Minibinder design against a DUF4357 domain-containing protein

The target was a DUF4357 domain-containing protein from Pseudomonadota.

Target sequence: MKKQSILHCDIKGLKARGYLVPNGFLVLKGSEAVHAERPSVKKWPWPRNMRQKLLEDGALIDKDVRLEFTEDVEFSSPSAAAAVIHGGHTNGLTAWKDWKGKTLKDMGSV

Starting binder: DEAARIYEEIEQLEDRSGEDAIRYARRLLDRLRRLLDRARRRGADGDEAEDYINYLDFLMDQLQQIIRRLERQ

Structure prediction before any mutation:
């Protein structure tokens, strides 16, 4: 349980869950992402482009007020996963927390 | 704009291989480290500045993955 603790990310009442994997971060099926994108995607569009790709692939679906993962999706890093969920580049070391509220930064994860 | 050029250069590296690609990727990594250091010293005053720092961290992760792939070949 401690080694593969589920991490969660709460944003605007939406919930996402995932855990670290050897080469990235796995977001679990049923996780939610915000519908709106942060203004910064106009300058740095990777989060918009990745969300669009996942929607086209059917790995995300549009539920009007939120997006939802239809399957587990592996991202290259906790920050990449957080960017998709938040709709803009986000600090993955602080966005993902365990059940005690400790972030990846608090745990000294690299 | 320098970060945008680095992003484009990283994308062009994803399908490349060989020693020249490794050297180029390491030079990009040095450029990116300098950008990130400057951005962190400036601080995250507002949402856009914070998103910029997080974008640079994301580019670092991508480039380091490319370097690991290139070194395995």
């Amino acid at each position: 349980m401690k080694k593969q603790s589920i991490l969660h990310c709460d944003i605007k009442g939406l919930k996402a869950r995932g855990y670290l994997v050897p080469n990235g971060f796995l977001v679990l099926k049923g996780s939610e992402a915000v519908h709106a994108e942060r203004p910064s995607v106009k300058k740095w569009p990777w989060p918009r482009n990745m969300r669009q790709k996942l929607l086209e692939d059917g790995a995300l679906i549009d539920k009007d007020v939120r997006l939802e993962f239809t399957e587990d999706v592996e991202f290259s890093s906790p920050s990449a996963a957080a960017a998709v969920i938040h709709g803009g580049h986000t600090n993955g070391l602080t966005a993902w927390k365990d059940w005690k509220g400790k972030t990846l930064k608090d745990m000294g994860s690299v | 704009d320098e970060a945008a050029r680095i992003y484009e250069e990283i994308e062009q590296l994803e399908d490349r291989s060989g020693e020249d690609a490794i050297r180029y990727a390491r030079r990009l990594l040095d450029r990116l480290r300098r950008l990130l250091d400057r951005a962190r010293r400036r601080g995250a005053d507002g949402d856009e500045a914070e998103d910029y720092i997080n974008y640079l961290d994301f580019l670092m992760d991508q480039l380091q993955q490319i370097i690991r792939r290139l070194e395995r070949q």

All structures and binding effects described here were computed, not measured, and remain predictions however reasonable they seem.

Round 1 tried Asp51→Glu in the binder's third helix. Asp51 formed a salt bridge with target Arg38, hydrogen-bonded to Ser40 and lay against Ser40 and Trp44. Predicted affinity held level, and the starting design remained the incumbent, or best design so far. Glutamate kept the salt bridge and hydrogen bond but left Trp44, suggesting that the acidic group mattered more than its reach.

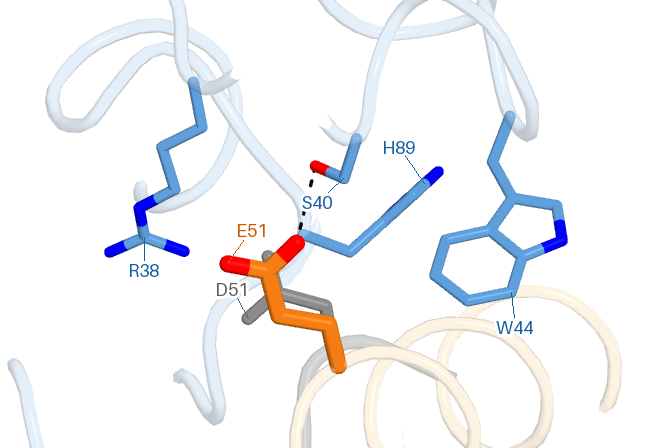
Asp51→Glu, with the old side chain gray, the new one orange, and target Arg38, Ser40, Trp44 and His89 blue. Each close-up shows one of several predicted models, with close polar atoms joined by dashes; the text goes by what most predictions agree on, which may be fewer bonds.

Round 2 made Asn54→Asp, where the asparagine rested against target His89, Thr90 and Asn91. The design ranked worse and was dropped. It could not be placed reliably on the target, but since the two side chains are nearly the same shape, the added charge was a likely cause.

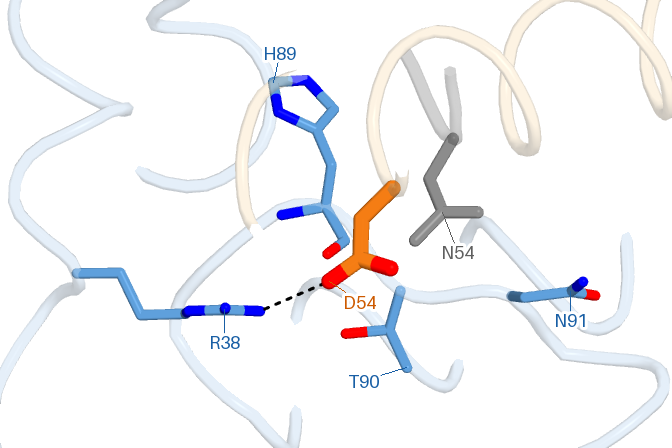
Asn54→Asp beside target Arg38, His89, Thr90 and Asn91.

In round 3, Tyr55→Phe altered a ring lying against target Trp44 and His89. The replacement was predicted to be tolerated, though it was not kept. Phenylalanine touched the same residues, so the hydroxyl appeared dispensable.

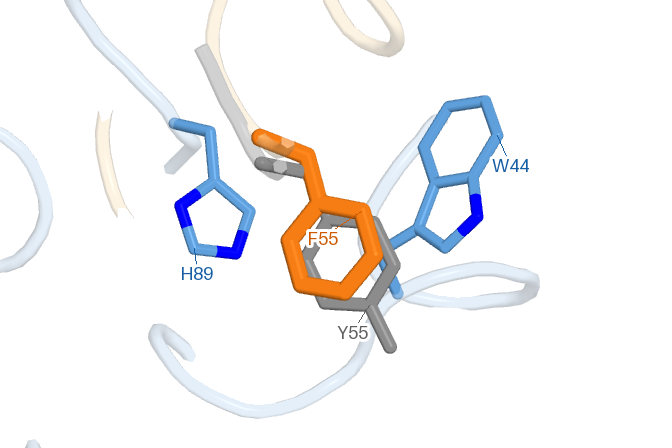
Tyr55→Phe with target Trp44 and His89.

Round 4 tested Gln65→Phe, at a glutamine that hydrogen-bonded to the backbone of target Ser76. Predicted affinity rose, and this became the incumbent. The ring settled against target Leu20, Asn23, Gly24, Ser77 and Pro78, while binder Asp57 gained a hydrogen bond to target Asn91. Covering this patch with a large nonpolar group probably outweighed the lost backbone bond.

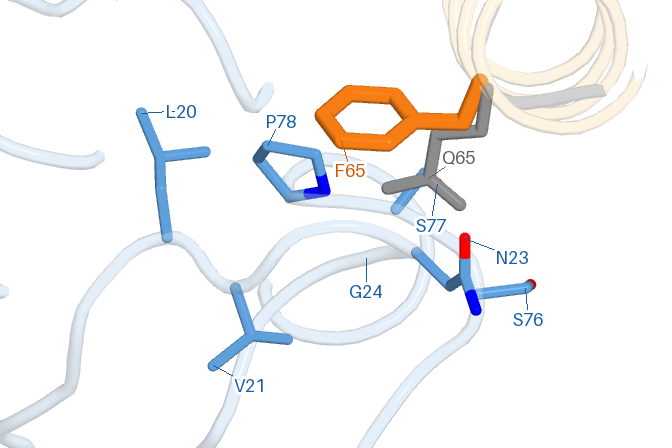
Gln65→Phe, with the old binder overlaid on the new pose, near target Leu20, Asn23, Gly24, Ser76, Ser77 and Pro78.

Round 5 introduced Asp47→Glu at a position that only grazed target Arg38. The ranking was essentially unchanged, and the incumbent stayed. The longer side chain still made only marginal contact.

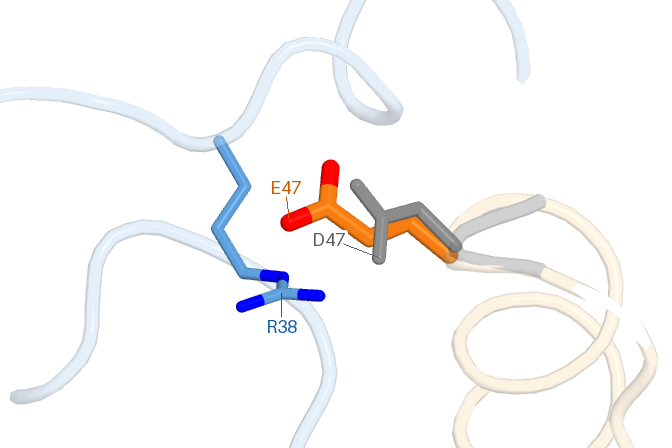
Asp47→Glu near target Arg38.

Round 6 combined Glu48→Lys + Asp51→Asn. Glu48 had formed a salt bridge with target Lys43, and Asp51 with target Arg38, alongside its contacts with Ser40 and Trp44. The result was a large predicted loss, and the pair was discarded. No dependable model of the complex emerged. Removing both acids and placing a lysine near target Lys43 plausibly spoiled the charge match, although the two effects could not be separated.

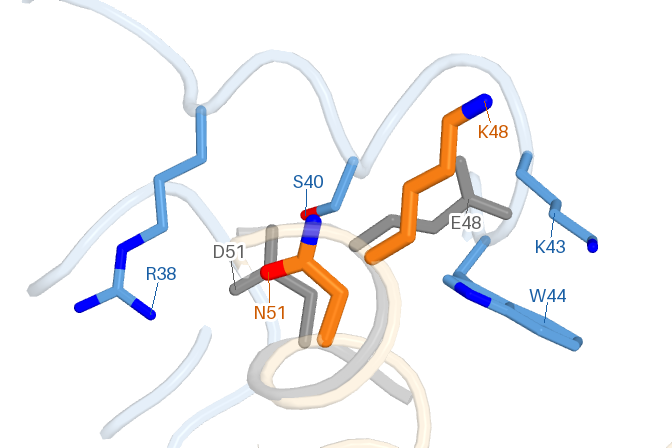
Glu48→Lys + Asp51→Asn with target Arg38, Ser40, Lys43 and Trp44.

In round 7, Gln62→Asn shortened a side chain that hydrogen-bonded to target Ser76 and Ser77. The design ranked better and took over as incumbent. Asparagine bonded to both serines too, and a shorter amide may do so with less flexibility to give up. Packing also shifted elsewhere: binder Phe65 traded target Leu20 for Pro22, and binder Glu48 regained contact with target Trp44.

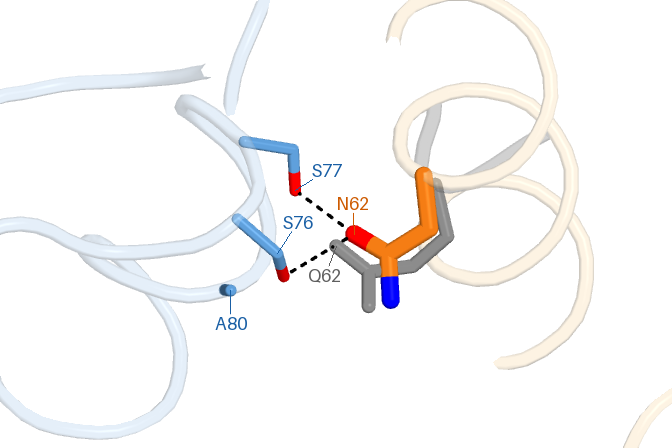
Gln62→Asn beside target Ser76, Ser77 and Ala80.

Round 8 made Arg40→Lys in the binder's second helix, where the arginine had no lasting contact with the target. Predicted affinity stayed about the same, so Arg40 remained. Lysine was equally uninvolved in the interface.

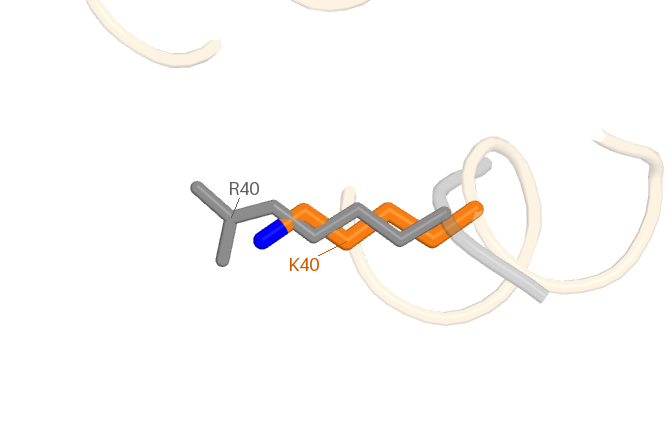
Arg40→Lys, with no target residue near enough to draw.

Round 9 applied Asn54→Asp to the current incumbent, in which Asn54 hydrogen-bonded to the backbone of target His89 and lay against His89 and Thr90. Predicted affinity fell sharply, and the replacement was rejected. Aspartate gained a salt bridge with target Arg38 but lost the backbone bond and Thr90, while binder Phe65 lost target Pro22 and Asn23. An amide can donate a hydrogen bond and a carboxylate cannot, a deficit the new charge pair apparently did not offset.

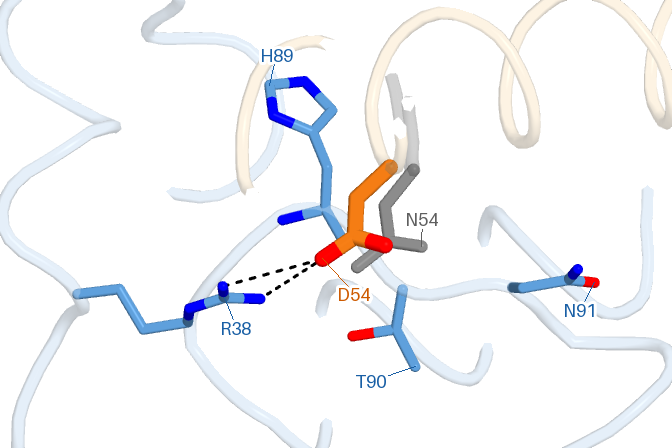
Asn54→Asp among target Arg38, His89, Thr90 and Asn91.

Round 10 paired Asp47→Glu + Asp57→Gln. Asp47 skimmed target Arg38, and Asp57 hydrogen-bonded to target Asn91. The pair was predicted to be advantageous, and both were carried forward. Glu47 stayed peripheral, Gln57 only brushed target Ser79, Asn91 and Leu93, and binder Asp61 shifted its packing from target Ser77 to Leu93. Since Asp47→Glu alone had been neutral earlier, position 57 was the likelier source, though the contacts did not clearly explain the gain.

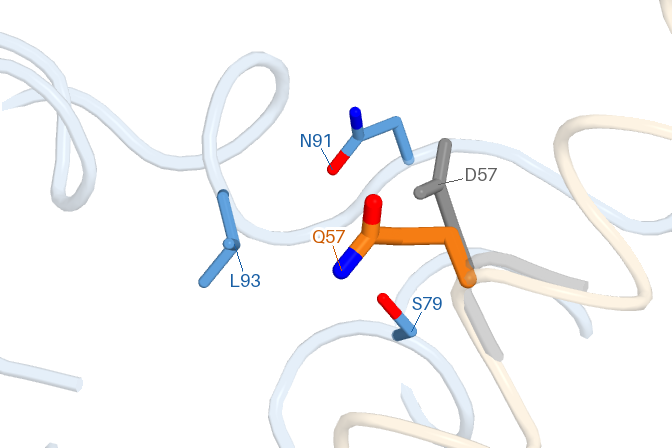
Asp57→Gln with target Ser79, Asn91 and Leu93.

Round 11 tried Glu48→Asp + Asn54→Asp. Glu48 paired with target Lys43 and touched Trp44, while binder Asn54 met target His89 and Thr90. The design ranked far worse and was set aside. Asp48 kept the salt bridge but left Trp44, and Asp54 kept its packing but lacked the bond to the His89 backbone. Earlier rounds made position 54 the main suspect.

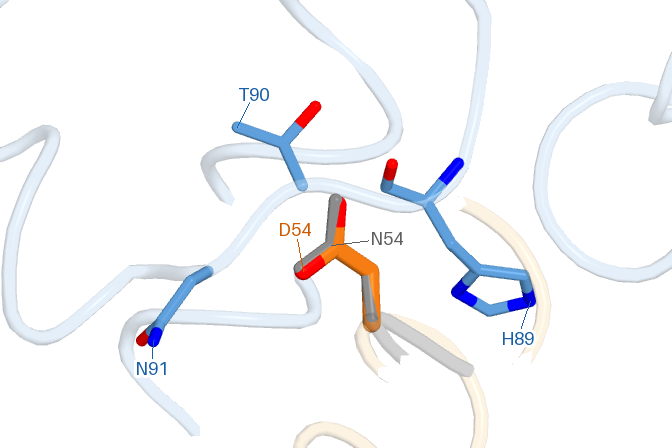
Asn54→Asp beside target His89, Thr90 and Asn91.

In round 12, Ala4→Ser changed a residue in the binder's first helix that made no consistent target contact. There was neither a predicted gain nor a loss, and Ala4 stayed. Serine did not engage the target either.

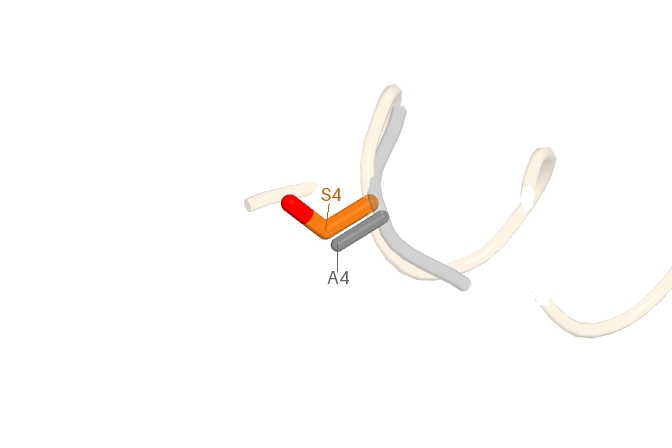
Ala4→Ser, with no target residue close enough to show.

Round 13 tested Gln57→Glu, where the glutamine lightly touched target Ser79, Asn91 and Leu93. Predicted affinity fell, so Gln57 was retained. Glutamate restored the hydrogen bond to Asn91, and binder Asp61 moved from target Leu93 back to Ser77, as with Asp57. This suggested that negative charge at position 57 cost more than the bond repaid, perhaps by repelling Asp61 one helical turn away.

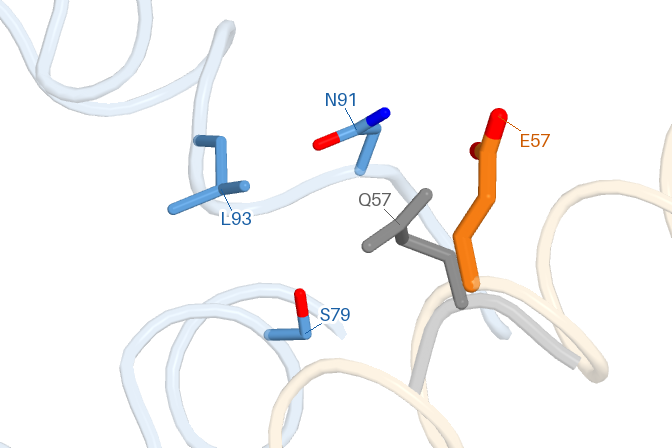
Gln57→Glu near target Ser79, Asn91 and Leu93.

Round 14 combined Gln12→Glu + Asn54→Asp. Gln12 had no stable partner on the target, whereas Asn54 bonded to the target's His89 backbone and touched Thr90. The combination was predicted to be severely damaging and was not adopted. Its bound arrangement was too uncertain to interpret, but the result agreed with the other designs carrying Asp54.

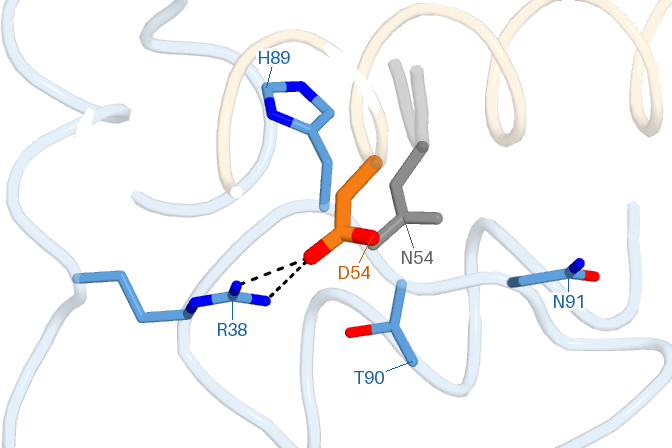
Asn54→Asp with target Arg38, His89, Thr90 and Asn91.

Round 15 made Phe58→Tyr + Phe65→Met. Phe58 sat against target Trp46, Ser79, Ala80 and His89, and Phe65 covered target Pro22, Asn23, Gly24, Ser77, Pro78 and Val110. A large predicted loss followed, and both phenylalanines stayed. Tyr58 kept the same neighbors, but Met65 reached only Asn23, Gly24 and Ser77. Reduced nonpolar coverage at 65, a poorly accommodated hydroxyl at 58, or both could have been responsible.

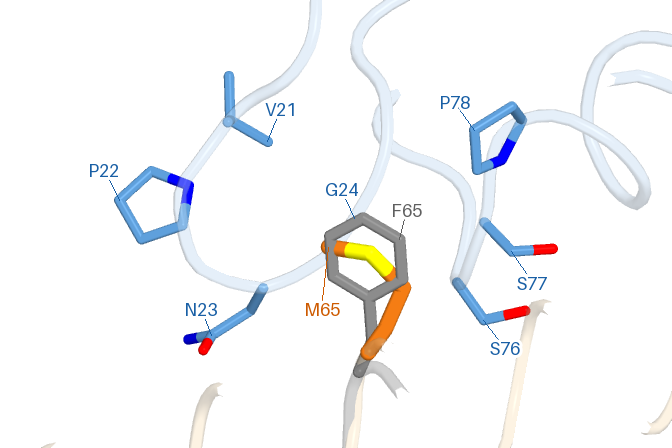
Phe65→Met near target Pro22, Asn23, Gly24, Ser77 and Pro78.

Round 16 introduced Glu48→Asp + Met60→Ile. Glu48 met target Lys43 and Trp44, and binder Met60 had no persistent target contact. The design ranked level with the incumbent and did not replace it. Asp48 again held the salt bridge without touching Trp44, and Ile60 stayed out of the interface. This further implicated Asp54 in round 11.

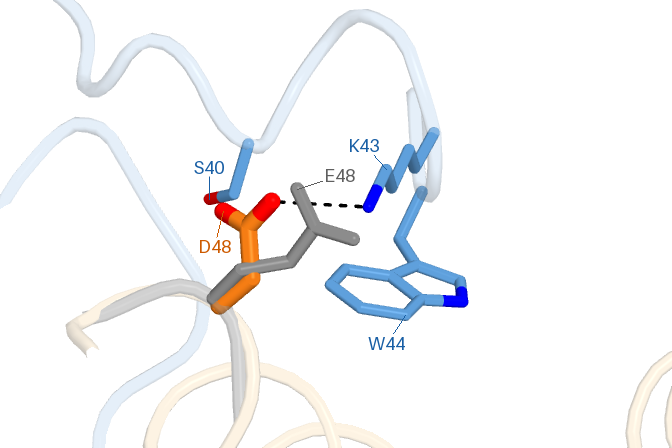
Glu48→Asp with target Ser40, Lys43 and Trp44.

Round 17 applied Asn54→Asp alone, at the amide that bonded to the target's His89 backbone and rested on His89 and Thr90. It ranked far worse, leaving the incumbent in place. Aspartate preserved that packing and formed a salt bridge with target Arg38, but the backbone bond vanished, and binder Glu48 and Asp51 lost contact with target Trp44. The site again seemed to need a neutral hydrogen-bond donor.

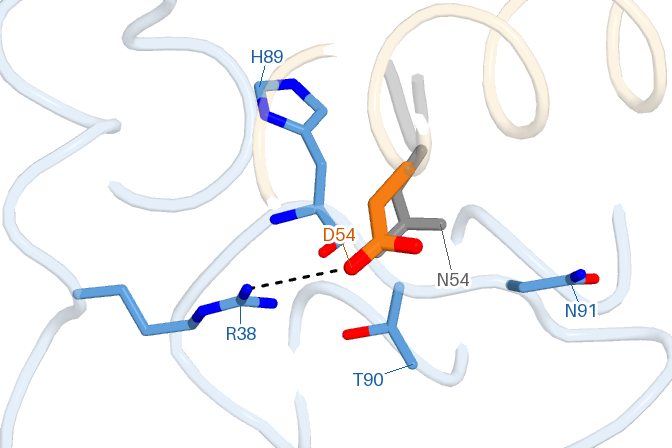
Asn54→Asp alongside target Arg38, His89, Thr90 and Asn91.

In round 18, Tyr52→Phe removed the hydroxyl from a ring resting on target Trp44. The replacement was predicted to be tolerated but was not carried forward. Phenylalanine kept the contact, suggesting that the ring sufficed. A salt bridge also appeared between binder Glu47 and target Arg38, with no evident benefit.

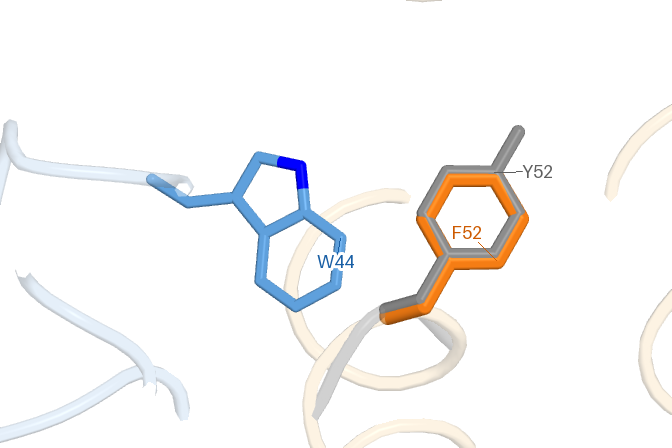
Tyr52→Phe against target Trp44.

The best design overall carried Asp47→Glu + Asp57→Gln + Gln62→Asn + Gln65→Phe. It ranked far better than the starting binder, and its interface was predicted with confidence.

Final binder: DEAARIYEEIEQLEDRSGEDAIRYARRLLDRLRRLLDRARRRGADGEEAEDYINYLQFLMDNLQFIIRRLERQ

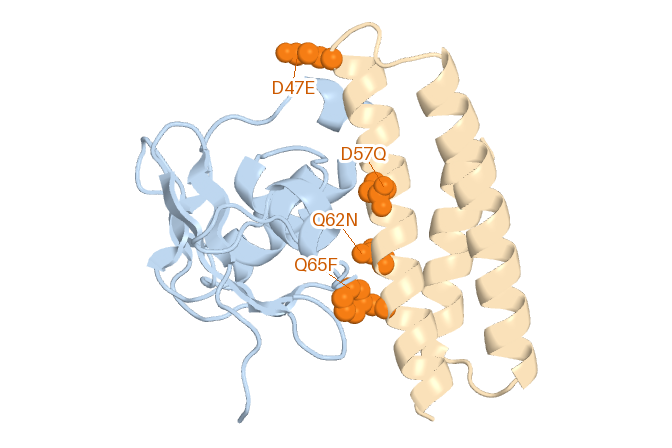
The final complex, with the target pale blue, the binder pale orange and side chains that differ from the start as orange spheres.

The predictions favored a binder that engaged this target mainly through its third helix. Near one end, acids at binder positions 48 and 51 paired with target Lys43 and Arg38, and either aspartate or glutamate served. In the middle, aromatic rings at 52, 55 and 58 lay against target Trp44, Trp46 and His89, with the hydroxyl optional at 52 and 55. Farther along, the preferred choices were asparagine at 62, bonding to target Ser76 and Ser77, and phenylalanine at 65, covering the patch around target Pro22, Gly24 and Pro78. Binder Tyr7, Asp61 and Arg72 also touched the target but were never varied.

Neutral amides were favored at 54 and 57. The clearest thing to avoid was aspartate at 54, which lowered predicted affinity every time, even when it gained a salt bridge. The predictions also weighed against an acid at 57, against Lys48 together with Asn51, and against Tyr58 together with Met65. Conservative replacements at the edge of the interface or outside it made little predicted difference.